User: The target is cyclic pyranopterin monophosphate synthase.

Target sequence: MSDPQGDAPQLTHFVGGQPRMVDVSAKAPTTRTARAEAWVLLPPESRAALLAGQTPKGDPLSVARLAGLAGSKRTADLIFLCHPIPVTSAEVDVTLKDAGIHITALVKTTAPTGVEMEALTAVTVAALNVYDMLKATSKAIEVSGVRLLSKTGGKSGDYQAAERPPQP

Starting minibinder: SLLGGVYAEELEKLLDLAKKIDPEYHKLAMKVIKKNDPNSAKALFVLAQLLEDNGKTEEANRLREIAIRVEESFARKAAQ

Predicted structure:
């Protein structure tokens, strides 16, 4: 038995029925954005190894940028309730700061649903790649602060996270 | 180059196809590929998946073949 939930609403006759044409508002595609962040907190020995180029597994920042983007495109494979969404733009920024590596992702689409999970997946996967590539330097490396920073274009309005306190 | 001759030309064509499909993905992948270390092979596998997800299965398989050879090249260097 098929359910035509995915089709455009049509007048469908049912036995004995009042014609019932209710166009339940299918969500029209809109431009949607989401921005998320994560941190990989680096102990001093890990940060020093990175600055000195003592990274035998390669460049963690370049790998994390690519892996984060790849993760955003595979979100529906990993997050059970996410549907495939055509991501039209994704930017993954990976930057060394005093406390460690700061990661942000900005994801954009035109779709009837938002891309906050794609942004969150991007920063999380990027963070895990930094962790993996630096883990030999310290057991104290920590992935932290994974959160949504903003989203736009949804029916319920925009969201902007409260300002994060400075890292220690 | 990572590979010479015929493979270099074929690789260029496959990378150009990926660029047409997703320029940002291609840009980030090229930054990893240009480091010319074992991560280059993984970046090629990532672009192959992009090609396959966009209906370019034959091209994806060709790119995976190239990525395997690049991966084997780095494995040989590590064994020396």

Advisor: All structures and binding changes described here are computational predictions, not measurements.

User: What does Gln49→Leu do to the starting binder?

Advisor: It is predicted to be strongly deleterious. Gln49, in the binder's third helix, only grazes target Arg74, yet the leucine mutant cannot be placed reliably on the target. So faint a contact does not explain the loss.

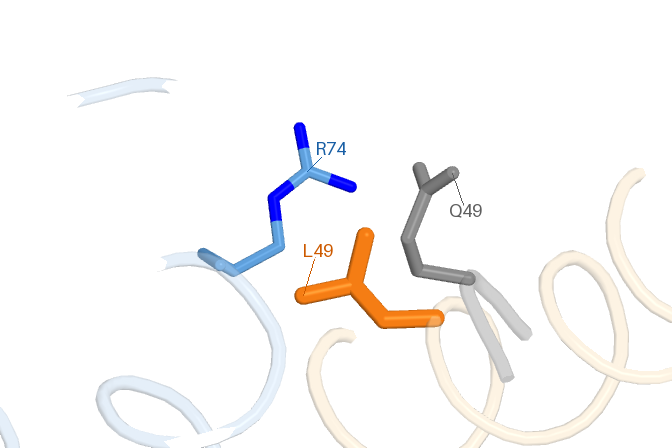
Gln49→Leu near target Arg74, with the old side chain gray, the new one orange and target residues blue. Throughout, dashed lines are the polar contacts of just the one model drawn; some don't hold up in repeat predictions, and the text doesn't count them.

User: What about Ala29→Leu + Val32→Tyr?

Advisor: The pair is expected to reduce affinity sharply. In the binder's second helix, Ala29 rests against target Leu66, and Val32 against target Ser62, Val63 and Leu66. With both enlarged, no dependable binding arrangement emerges. Crowding is plausible, though this mutant cannot separate the two replacements.

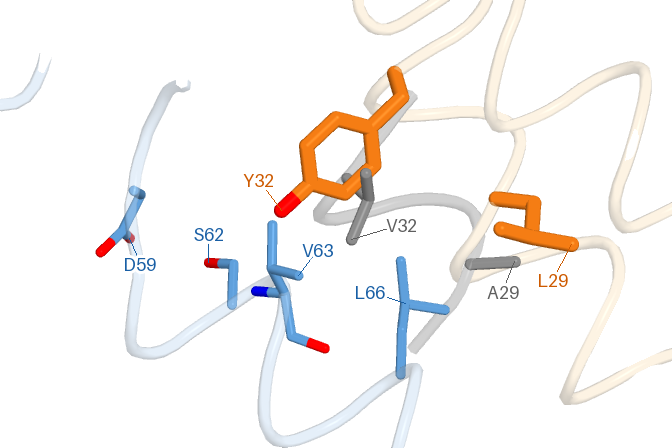
Ala29→Leu + Val32→Tyr with target Asp59, Ser62, Val63 and Leu66.

User: And Ala29→Leu alone?

Advisor: This too is predicted to be highly deleterious, and the binder's placement is again uncertain. Alanine's methyl group already reaches target Leu66, so there is probably little room for more.

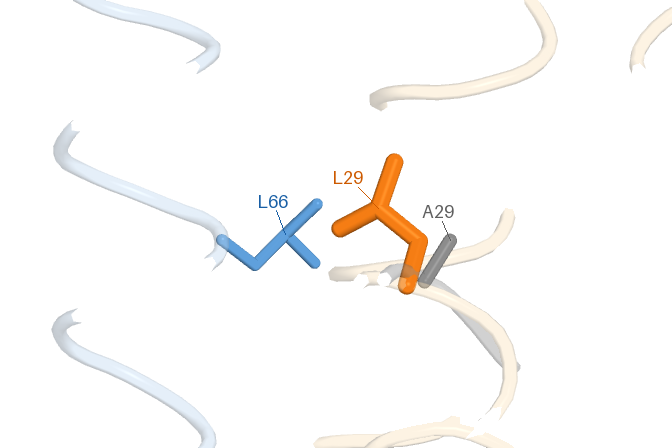
Ala29→Leu laid onto the earlier design's pose, beside target Leu66.

User: How does Asn39→Ile fare?

Advisor: It is expected to reduce affinity. Asn39, in a binder loop, hydrogen-bonds to the backbone of target Lys57 and touches target Val63. An isoleucine side chain cannot make that bond, which may be why the mutant has no well-defined fit.

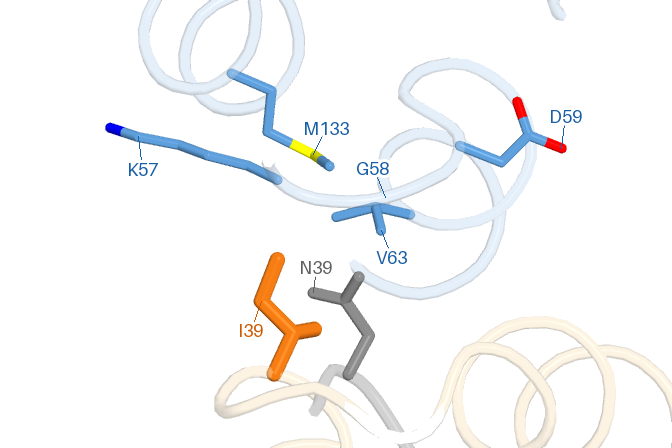
Asn39→Ile with target Lys57, Gly58, Asp59, Val63 and Met133.

User: What happens with Tyr25→Trp?

Advisor: A large reduction in affinity is expected. Tyr25, in the second helix, lies across target Leu66, Leu69, Ala70 and Lys73. Tryptophan yields no trustworthy complex, perhaps because its double ring is too broad for this helical surface.

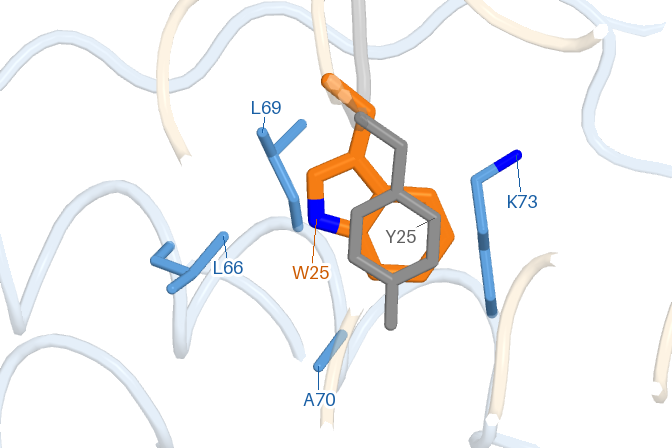
Tyr25→Trp with target Leu66, Leu69, Ala70 and Lys73.

User: And Leu28→Phe?

Advisor: That replacement is predicted to be strongly deleterious. Binder Leu28, one helical turn along, meets target Arg65, Leu66 and Leu69. Phenylalanine is also hydrophobic but leaves the binding mode unresolved, suggesting that its rigid ring fits poorly.

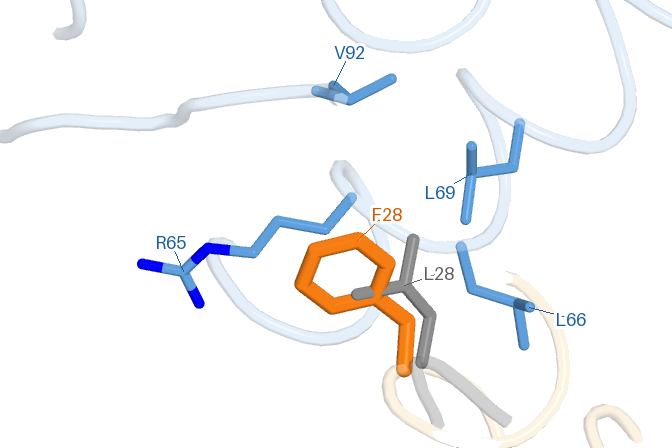
Leu28→Phe with target Arg65, Leu66, Leu69 and Val92.

User: What does Val32→Ile do?

Advisor: It is expected to reduce affinity greatly. Isoleucine adds just one carbon where valine meets target Ser62, Val63 and Leu66, yet the binder can no longer be positioned with confidence. This spot appears sensitive to side-chain shape.

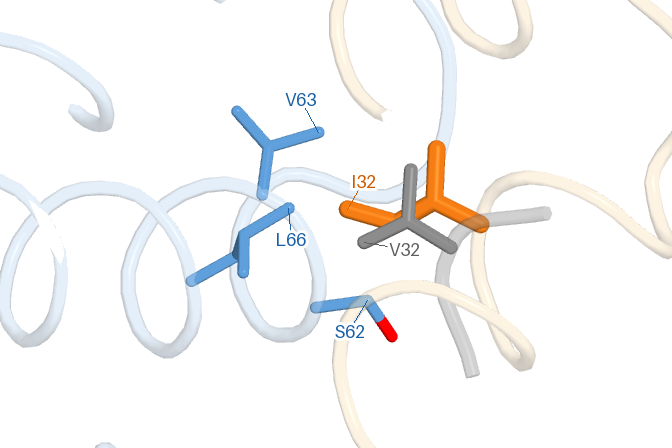
Val32→Ile with target Ser62, Val63 and Leu66.

User: What about Leu28→Trp?

Advisor: The predicted effect is severely deleterious, so the starting binder remains the working design. No reliable arrangement replaces leucine's contacts with target Arg65, Leu66 and Leu69. Together with the phenylalanine mutant, this suggests that position 28 lacks room for an aromatic ring.

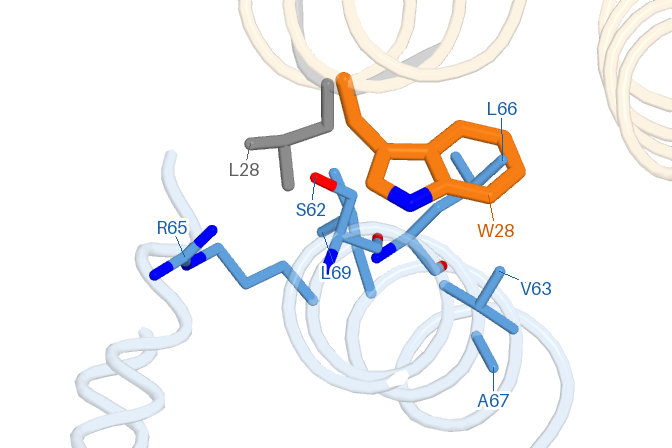
Leu28→Trp laid onto the earlier design's pose, near target Arg65, Leu66 and Leu69.

User: How does Tyr25→Leu fare?

Advisor: It is expected to enhance affinity greatly, and this mutant becomes the working design. Leu25 keeps tyrosine's contacts with target Leu69, Ala70 and Lys73 but gives up Leu66, while binder Val46 in the third helix now reaches target Ala70. A smaller nonpolar side chain may let both binder helices settle against the target.

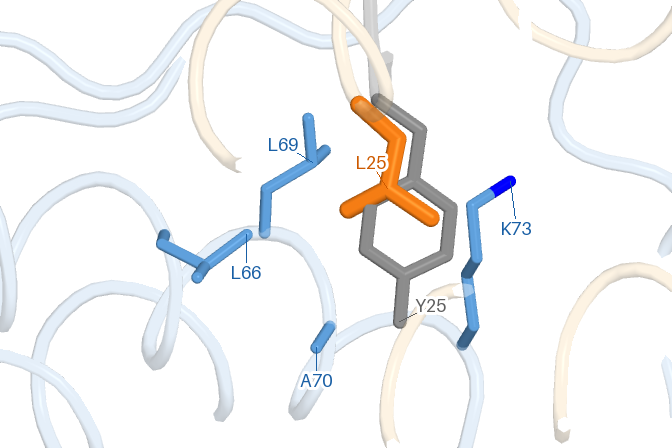
Tyr25→Leu with target Leu66, Leu69, Ala70 and Lys73.

User: What does Ala43→Leu do on that background?

Advisor: It is predicted to be strongly deleterious. Ala43, in the binder's third helix, only brushes target Leu66, and leucine leaves the complex poorly defined. The added bulk might disturb the interface or the packing between the binder's own helices.

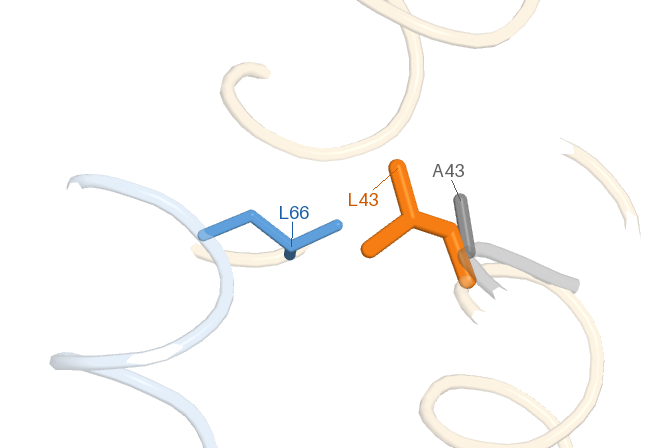
Ala43→Leu laid onto the earlier design's pose, beside target Leu66.

User: And Leu28→Ala + Lys31→Glu?

Advisor: The pair is predicted to be beneficial, and both replacements join the working design. Ala28 touches only target Leu66, where leucine also reached Arg65 and Leu69, and binder Glu24 loses contact with target Leu69. Lys31, in the second helix, has no steady partner, whereas Glu31 forms a salt bridge with target Arg65. The new charge pairing may outweigh the lost packing, or reduced bulk may itself help; neither replacement is assessed alone.

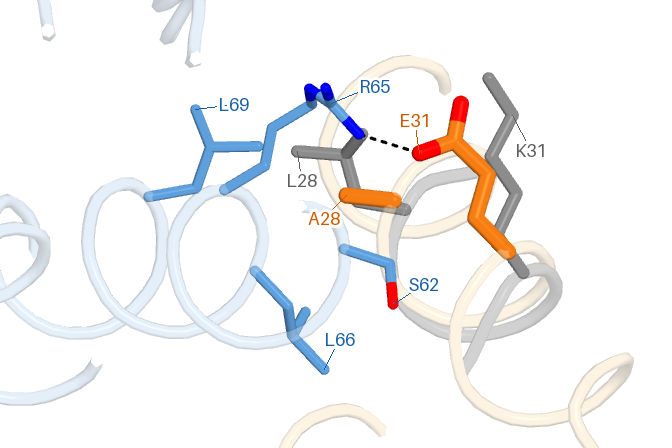
Leu28→Ala + Lys31→Glu with target Ser62, Arg65, Leu66 and Leu69.

User: What happens with Leu25→Ile + Val32→Ile?

Advisor: This mutant is expected to reduce affinity, so the working design stands. Both isoleucines keep their predecessors' target partners: Leu69 and Lys73 for position 25, and Ser62, Val63 and Leu66 for position 32. Binder Val46 shifts from target Ala70 to Leu66. These contacts explain little, although the earlier Val32→Ile mutant makes that replacement a suspect.

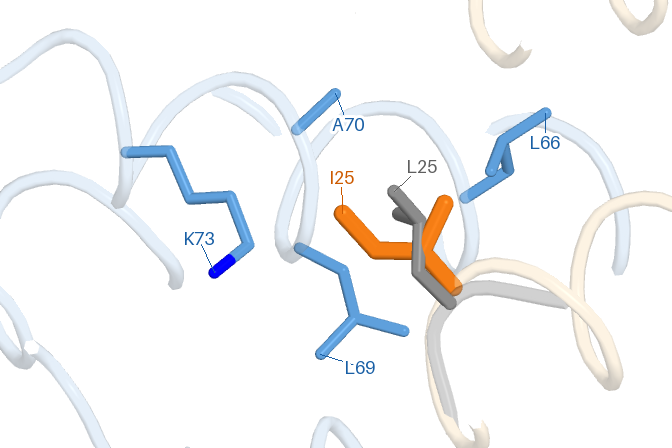
Leu25→Ile with target Leu66, Leu69, Ala70 and Lys73.

User: What about Val32→Leu?

Advisor: Enhanced affinity is expected, and Leu32 enters the working design. Like valine, it sits against target Ser62, Val63 and Leu66. Around it, binder Leu25 gains contact with target Leu66, and binder Glu31 and Lys35 both gain hydrogen bonds to target Ser62. Leucine branches farther from the backbone than valine or isoleucine and suits helices better, which may improve how this helix seats.

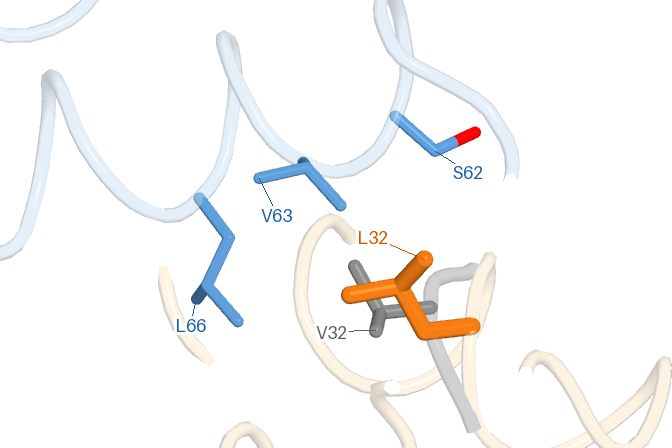
Val32→Leu with target Ser62, Val63 and Leu66.

User: How does Glu24→Phe + Leu25→Trp fare?

Advisor: It is predicted to be deleterious and is not kept. Glu24, in the second helix, lies near the similarly charged target Glu91, and phenylalanine makes a packing contact there instead. Trp25 touches target Leu69, Ala70 and Lys73 but misses leucine's contact with Leu66. The salt bridge from binder Asp22 to target Lys73 also disappears, and binder Leu32 and Val46 lose target Leu66 and Ala70, respectively. Tryptophan's bulk could be responsible, consistent with Tyr25→Trp, but phenylalanine's share is unknown.

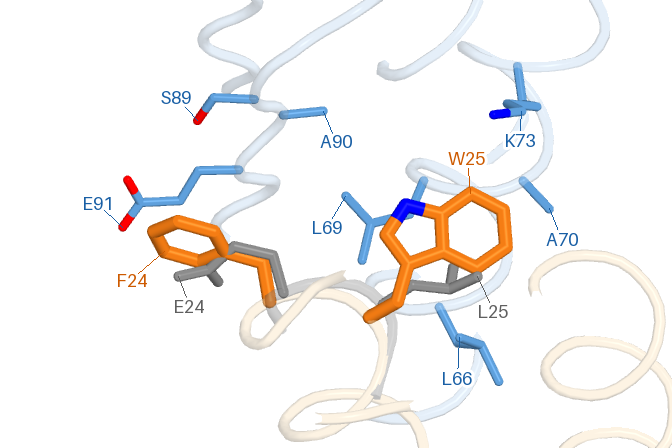
Glu24→Phe + Leu25→Trp with target Leu66, Leu69, Ala70, Lys73 and Glu91.

User: And Ala29→Val + Pro38→Met?

Advisor: Together they are expected to reduce affinity sharply, leaving the working design unchanged. Val29 still touches target Leu66. In the binder loop, Pro38 nestles against target Lys57 and Gly58, whereas methionine only skims target Pro56 and Lys57. Binder Asp37 loses its contact with target Gly58 and its hydrogen bond to the backbone of target Asp59, and binder Lys35 no longer bonds to target Ser62. A loosened loop, crowding at position 29, or both could account for this.

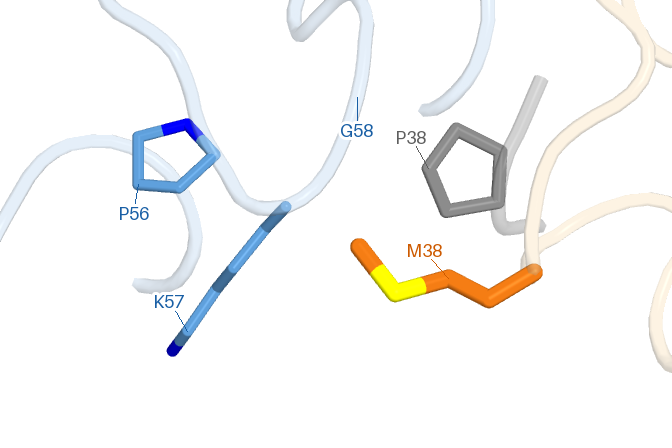
Pro38→Met with target Pro56, Lys57 and Gly58.

User: Which design ranks highest overall?

Advisor: The one carrying Tyr25→Leu + Leu28→Ala + Lys31→Glu + Val32→Leu. This combination is expected to enhance affinity greatly over the start, and its interface is predicted with confidence.

Final sequence: SLLGGVYAEELEKLLDLAKKIDPELHKAAMELIKKNDPNSAKALFVLAQLLEDNGKTEEANRLREIAIRVEESFARKAAQ

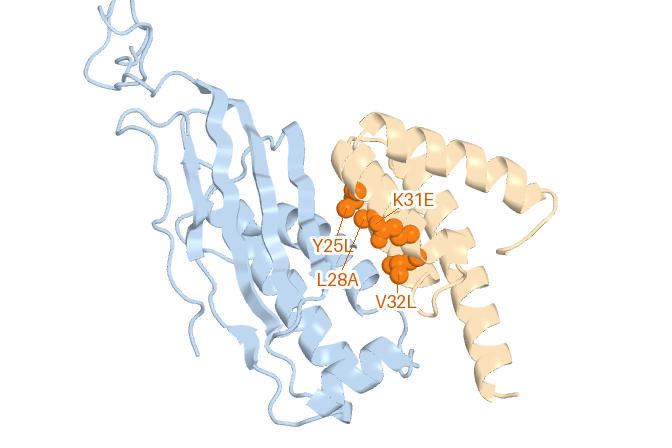
The whole final complex, with the target pale blue, the binder pale orange and side chains that differ from the start as orange spheres.

User: What does this target want from a binder?

Advisor: The predictions favor an aliphatic face against the target helix bearing Val63, Leu66, Leu69 and Ala70. The binder supplies it with leucines at 25 and 32, small alanines at 28 and 29, and Val46 from the neighboring helix.

Around that core, they favor complementary charges: binder Asp22 with target Lys73, binder Glu31 with target Arg65, and binder Lys35 with target Asp59. Glu31 and Lys35 also hydrogen-bond to target Ser62. The binder's Asp37, Pro38 and Asn39 hold the target loop from Lys57 to Asp59 through close packing and hydrogen bonds to its backbone.

The predictions disfavor aromatic rings at binder positions 25 and 28, leucine at 29, 43 or 49, and isoleucine at 32 or 39. At this interface, a side chain's size and branching appear to matter more than added hydrophobic bulk.